Interviewer: An isoleucine on one of the target's helices sits surrounded by side chains from our nanobody. The target is a DUF1488 family protein from Pigmentiphaga litoralis, with this sequence: MTFDVTARPDAEGVSFRMHFPDGPGDARVTALVLKEYFGASGSPDTLLEAYRANFRAIHAVAQQKALRGGQAGVTVETGDLKEWEIKGAAGVD

The starting nanobody is: QVQLQESGGGLVQAGGSLRLSCAASGNTSSIRFTGWYRQAPGKEREFVAAIFSDGDTRYADSVKGRFTISRDNAKNTVYLQMNSLKPEDTAVYYCASNFLDYWGQGTQVTVSS

Predicted structure:
């Protein structure tokens, strides 16, 4: 099973735990990211489904954000997805 | 699939202006992002400007205040208005979309002193 059992949805997003370079930590992805980039329709169940289908990308963005900010407890927001889209999968710029 | 085609490049004197166009065709409703990138000889391709489907824009620091990105949804075309051009802006300019999966063929911009 590849699903993250720590993931918890609410009306505003999905909270989860993941591995950062400094060890395990908390993270969150907003409902707006899940709707706009990952196909969620808005209910907590659809948010969780979108997270589970896309967690590798969400974790990659969260790791990048944590490395830039140097802090635990990151929230993945639409601005972070926009930065990731500008760079592409290959990391241009 | 999405196809992108740049136009509007050319030769211009320093301090001058050009407007580049990126016309999209195919499955254009899937576009979340259109970005401009440039590559000068012997250098790595670099980000210039981007516009997102929600209207948000981003610019590289080297072009802020001089370049403006805009979109005409009726024509499926993104524009890059380039003002106060410098010789350092000389490059092939490319438009790209959606995680850089789709690219145009490029248009040359040459800024002479």

What holds that isoleucine?

Designer: Target Ile86 rests against binder Phe33, Phe47, Ala50, Phe52 and Arg58, and its backbone hydrogen-bonds to binder Tyr37. Nearby, target Glu85 forms a salt bridge with binder Arg32, and target Lys82 pairs with binder Asp54 and Asp56. These structures and all the outcomes are computed; nothing is measured. Numbering runs sequentially along each chain, without an antibody scheme.

Interviewer: How does R32N+F52I+F99Y fare?

Designer: It is strongly disfavored by the calculation, so the starting design remains the incumbent, our best so far. The mutations remove Arg32's charge beside target Glu85, take Phe52's ring away from target Lys82 and Ile86, and add a hydroxyl where Phe99 meets target Trp84 and Glu85. No reliable pose emerges, and the blame cannot be divided.

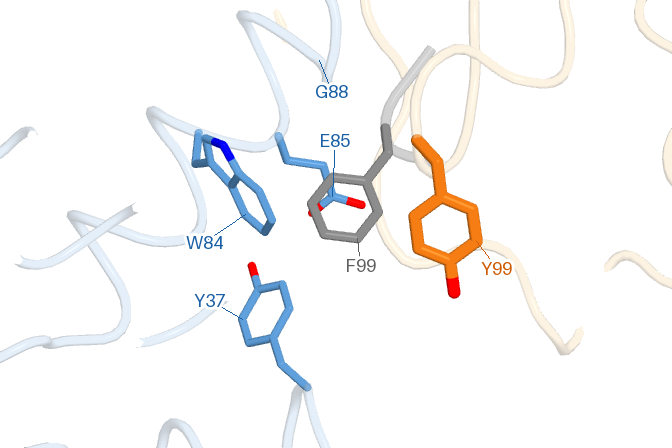
F99Y, with the variant laid onto the earlier pose near target Tyr37, Trp84, Glu85 and Gly88, shows the old side chain in gray, the new in orange and target residues in blue. In every panel, a dashed line is a polar contact in that particular model; the text counts only contacts that most of the models share.

Interviewer: What about S53I+D54N+R58E, all in CDR2?

Designer: The predicted effect is positive, making this the incumbent. Ser53 has no stable partner, whereas Ile53 leans on target Tyr37. Asn54 trades the Lys82 salt bridge for hydrogen bonds to target Glu36 and Tyr37. Glu58 still touches target Ile86 and removes a positive charge beside Lys82, plausibly easing repulsion. Binder Arg32 and Phe52 also gain packing. Any of the three mutations could be responsible.

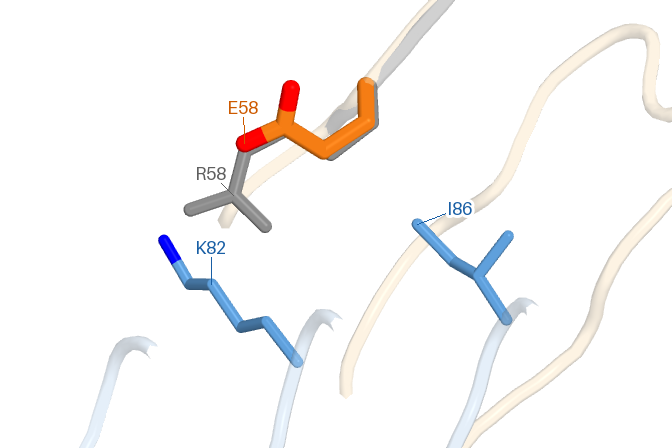
R58E is shown beside target Lys82 and Ile86, with the old binder laid onto the new pose.

Interviewer: And N98D alone, in CDR3?

Designer: The calculation disfavors it. Both side chains only graze target Glu85, but the variant loses Arg32's salt bridge to it, along with the packing of Phe99 on target Val61 and Leu100 on target Lys87. An added negative charge near the glutamate may unsettle the neighborhood.

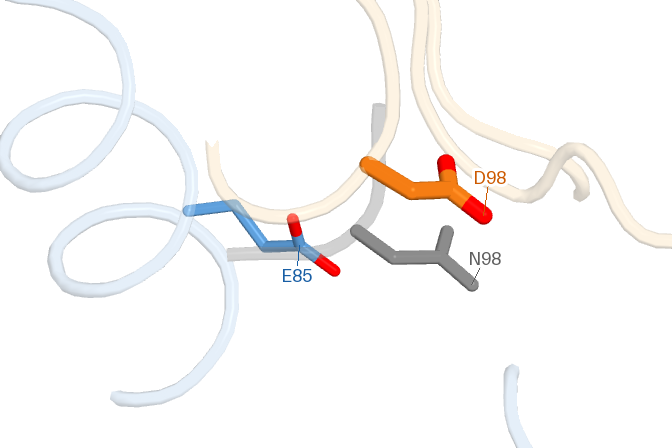
N98D is shown next to target Glu85.

Interviewer: What comes of T34I+Y102R?

Designer: This pair is favored and joins the incumbent. Neither position 34 in CDR1 nor 102 in CDR3 touches the target consistently, before or after, so the contacts do not explain the gain.

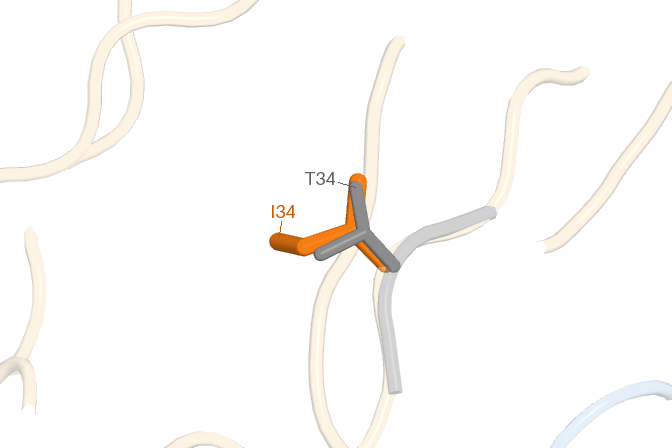
T34I is shown with no target residue close enough to draw.

Interviewer: How about F33K+L100Y?

Designer: Its predicted effect is strongly negative. In the incumbent, Phe33 in CDR1 lies across target Glu85 and Ile86, while Leu100 in CDR3 meets target Lys87 and Gly88. Lysine replaces a flat nonpolar face with a flexible charged chain, and tyrosine needs more room than leucine. Either might spoil the fit, but the variant cannot be placed with confidence.

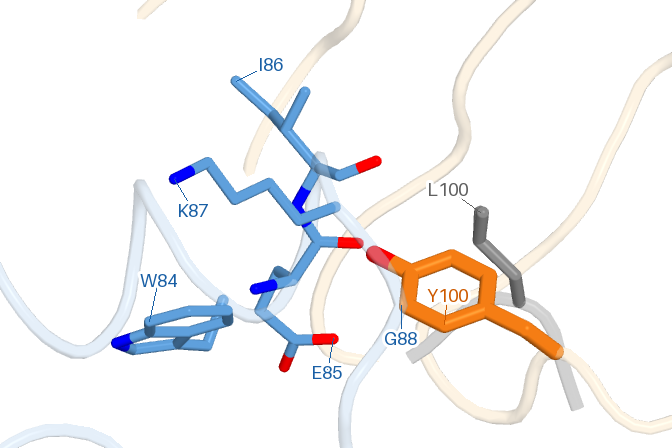
L100Y is laid onto the earlier pose, alongside target Trp84 through Gly88.

Interviewer: Where does N54G+D56G+F99N land?

Designer: It is heavily disfavored, with no dependable pose. The glycines remove Asn54's hydrogen bonds to target Glu36 and Tyr37 and Asp56's salt bridge to target Lys82, and may loosen CDR2. A small polar residue also replaces Phe99, which in the incumbent nestles among target Ala57, Val61, Trp84, Glu85 and Ala90.

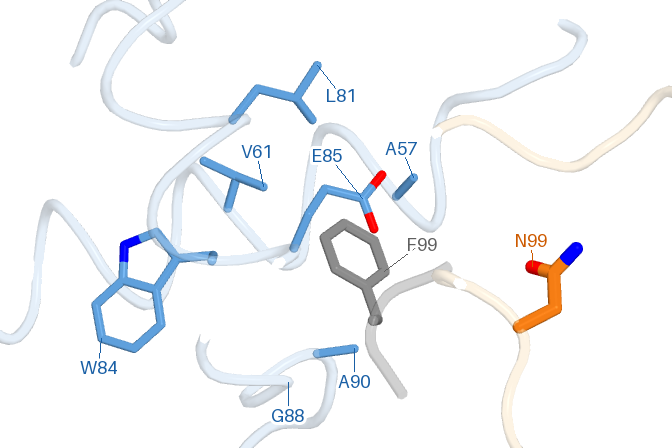
F99N is laid onto the earlier pose among target residues including Ala57, Val61, Trp84, Glu85 and Ala90.

Interviewer: What does R32Y+I53V do?

Designer: The calculation strongly disfavors it. Arg32 in CDR1 lies against target Phe38 and pairs with Glu85, a charge interaction tyrosine cannot supply. Valine offers target Tyr37 one carbon less than Ile53 does. Both losses are plausible causes, though the new contacts are too uncertain to read.

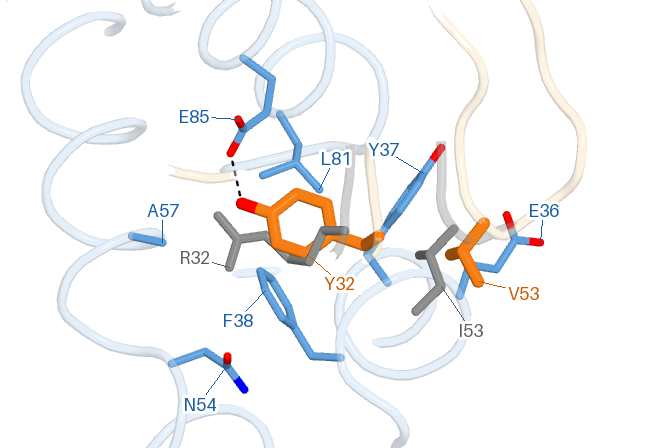
R32Y+I53V is shown with target residues including Glu36, Tyr37, Phe38 and Glu85.

Interviewer: And R32Y+F33Q?

Designer: Again the predicted effect is large and negative, and no convincing complex forms. The charge facing target Glu85 goes, as does the ring over Glu85 and Ile86. Two disfavored variants now share R32Y, which casts suspicion on it without isolating it.

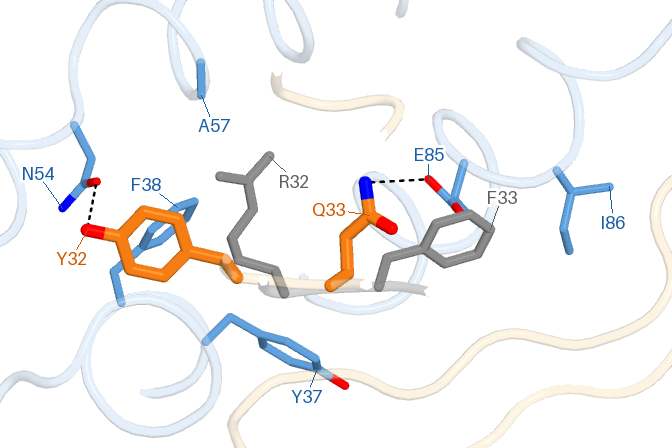
R32Y+F33Q is shown with target residues including Tyr37, Phe38, Glu85 and Ile86.

Interviewer: What happens with N54S+E58F?

Designer: That variant is sharply disfavored. In the incumbent, Glu58 forms a salt bridge with target Lys82 besides touching Ile86; phenylalanine could offer packing but no charge. Serine may be too short to reproduce Asn54's hydrogen bonds to target Glu36 and Tyr37. Without a trustworthy pose, both remain inferences.

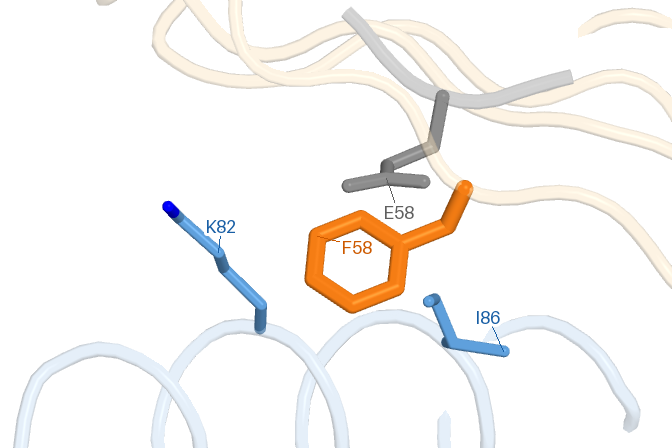
E58F is shown beside target Lys82 and Ile86.

Interviewer: How does N98Q compare?

Designer: The predicted effect is strongly negative. Glutamine brushes target Glu85 just as asparagine does, and Phe99 loses touch with target Val61, which hardly explains so large a drop. Since glutamine is neutral, charge cannot account for both results at position 98. Perhaps the loop depends on asparagine's particular length and hydrogen bonding.

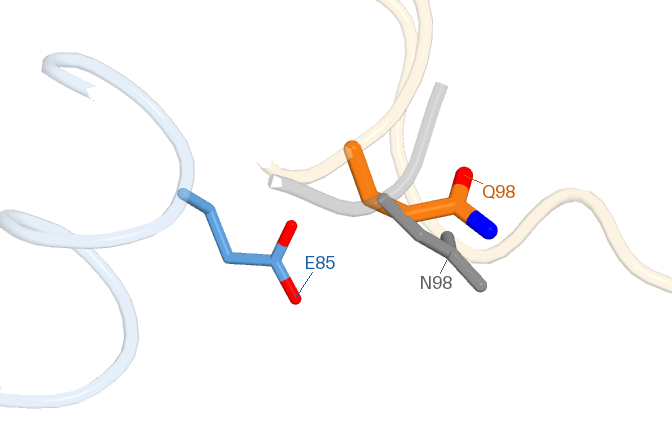
N98Q is shown next to target Glu85.

Interviewer: What about F33E by itself?

Designer: It is disfavored by the calculation. The ring's packing on target Glu85 and Ile86 gives way to a negative charge near Glu85, and the binder shifts. Arg32 loses its salt bridge, Phe52 leaves target Ile86, and binder Tyr37 moves its hydrogen bonding from Ile86 to Glu85. Repulsion and lost packing probably both contribute.

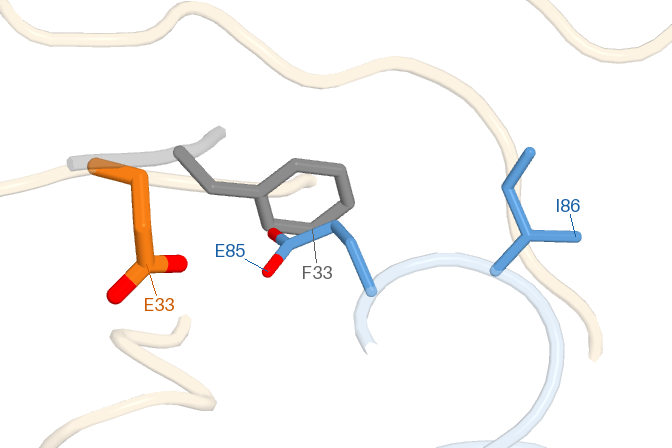
F33E is shown against target Glu85 and Ile86.

Interviewer: And F33Y+E58R+N98T?

Designer: The calculation heavily disfavors this combination and settles on no clear pose. It adds a hydroxyl to the ring over target Glu85 and Ile86, turns a salt-bridge partner of target Lys82 into a like charge, and replaces the apparently sensitive Asn98. Each could hurt.

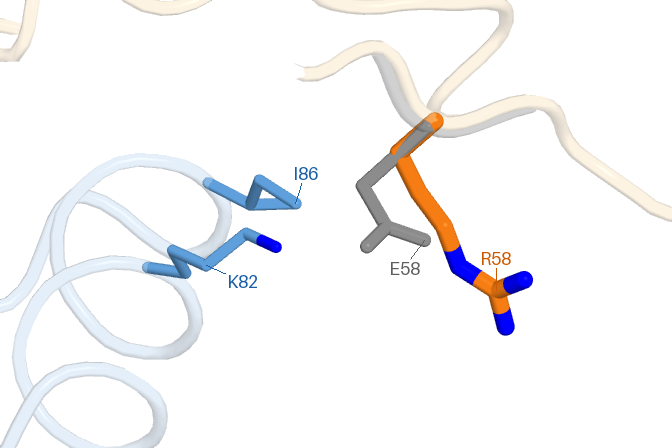
E58R is laid onto the earlier pose beside target Lys82 and Ile86.

Interviewer: What is the outcome for N54D+L100N?

Designer: A large negative effect is predicted. Asp54 pairs with target Lys82 instead of hydrogen-bonding to target Glu36 and Tyr37, while Glu58 loses its own bridge to that lysine, suggesting the acids compete. Asn100 keeps leucine's contact with target Gly88 but loses Lys87. A new salt bridge need not mean a better design.

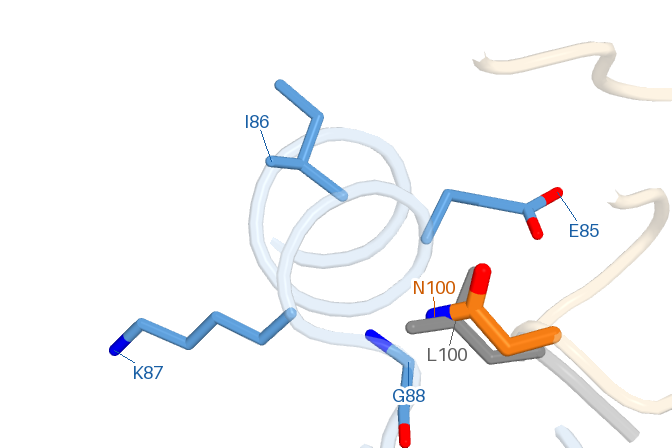
L100N is shown alongside target Glu85, Ile86, Lys87 and Gly88.

Interviewer: How does D101K, in CDR3, turn out?

Designer: It is favored by the calculation and becomes the incumbent. Asp101 has no lasting target contact and Lys101 only skims target Val92, but the pose moves. Binder Tyr37 gains packing on target Ala89 and Ala90, and Arg32 on target Glu85. Meanwhile Phe33 leaves target Ile86, and Phe99 leaves target Ala57 and Val61. The benefit seems indirect, as the lysine forms no salt bridge with the target.

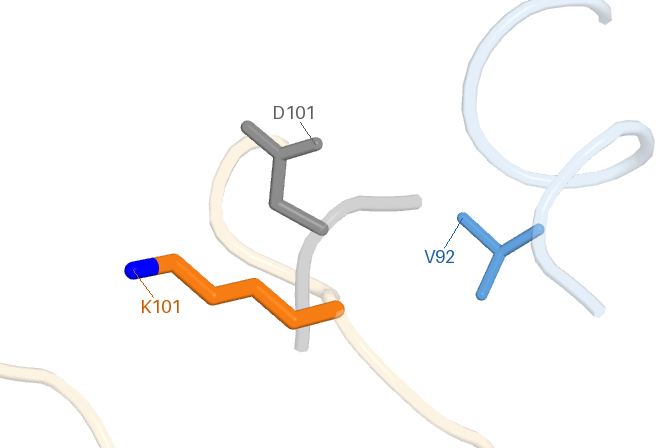
D101K is shown near target Val92, with the old binder laid onto the new pose.

Interviewer: What about F33Y+N54D+T57I?

Designer: Here the predicted effect is strongly negative. Tyr33 keeps target Glu85 and reaches Ile86, while position 57 still has no regular partner. Asp54 again pairs with target Lys82, but puts a like charge beside target Glu36, where asparagine makes a hydrogen bond. Arg32 also abandons target Glu85 and Phe38 for target Tyr37. The aspartate is a reasonable suspect, though it never appears as a lone mutation.

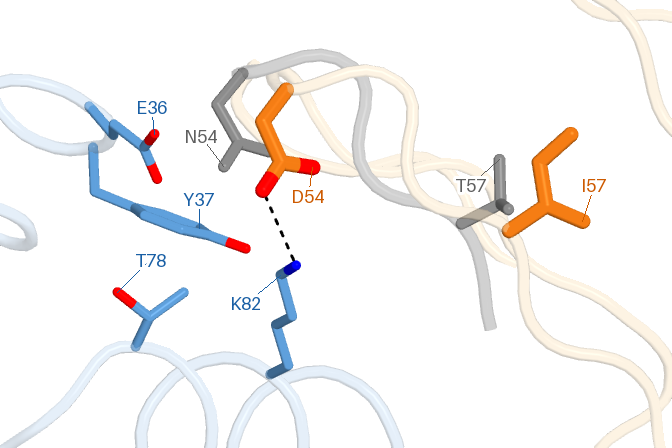
N54D+T57I is shown with target Glu36, Tyr37, Thr78 and Lys82.

Interviewer: And F33H+D56L+A96I?

Designer: It is strongly disfavored, and its placement is unresolved. Histidine makes the ring on target Glu85 more polar, leucine cannot keep Asp56's salt bridge to target Lys82, and isoleucine adds bulk where Ala96 just reaches target Ala89. Their separate costs are unknown.

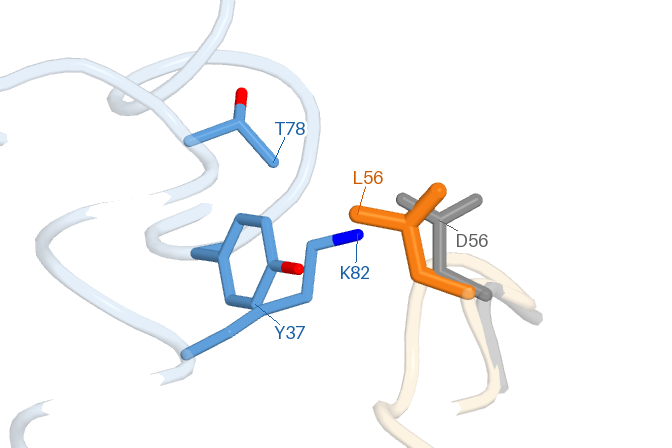
D56L is laid onto the earlier pose near target Tyr37, Thr78 and Lys82.

Interviewer: Which design comes out best overall?

Designer: The one carrying T34I+S53I+D54N+R58E+D101K+Y102R. The calculation favors it greatly over the start, and its predicted interface is confident. Its sequence is: QVQLQESGGGLVQAGGSLRLSCAASGNTSSIRFIGWYRQAPGKEREFVAAIFINGDTEYADSVKGRFTISRDNAKNTVYLQMNSLKPEDTAVYYCASNFLKRWGQGTQVTVSS

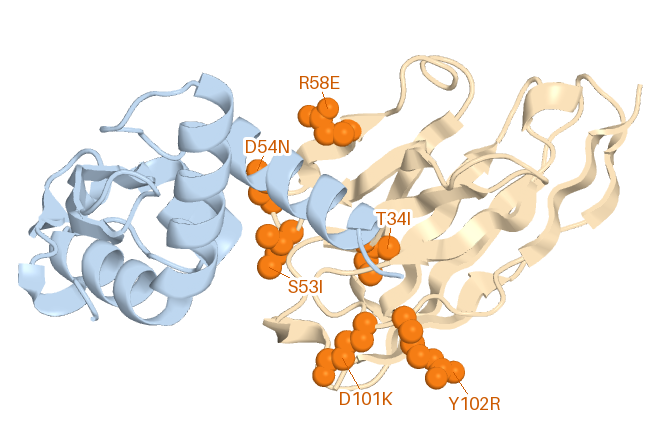
The whole final complex shows the target in pale blue and the binder in pale orange, with side chains that differ from the start as orange spheres.

Interviewer: So what does this target want from a binder?

Designer: The predictions favor nonpolar packing around target Ile86, flanked by matching charges. Binder Phe47, Ala50 and Phe52 cover the isoleucine while binder Tyr37 hydrogen-bonds to its backbone. Target Glu85 suits a positive Arg32 and an aromatic Phe33, and target Lys82 suits acids at binder positions 56 and 58. Target Glu36 and Tyr37 suit a neutral amide at 54 beside a hydrophobic residue at 53. Binder Leu100 and Trp103 add packing at target Val92. Lys101 and the Ile34 and Arg102 pair are favored with little or no direct contact.

Many of these preferences rest on grouped mutations or on contacts alone. The clearest warnings, from single mutations, are against glutamate at binder position 33 and against replacing Asn98 with aspartate or glutamine. More tentatively, the predictions favor avoiding an acid at 54, a positive charge at 58, and any loss of the charges at 32 and 56.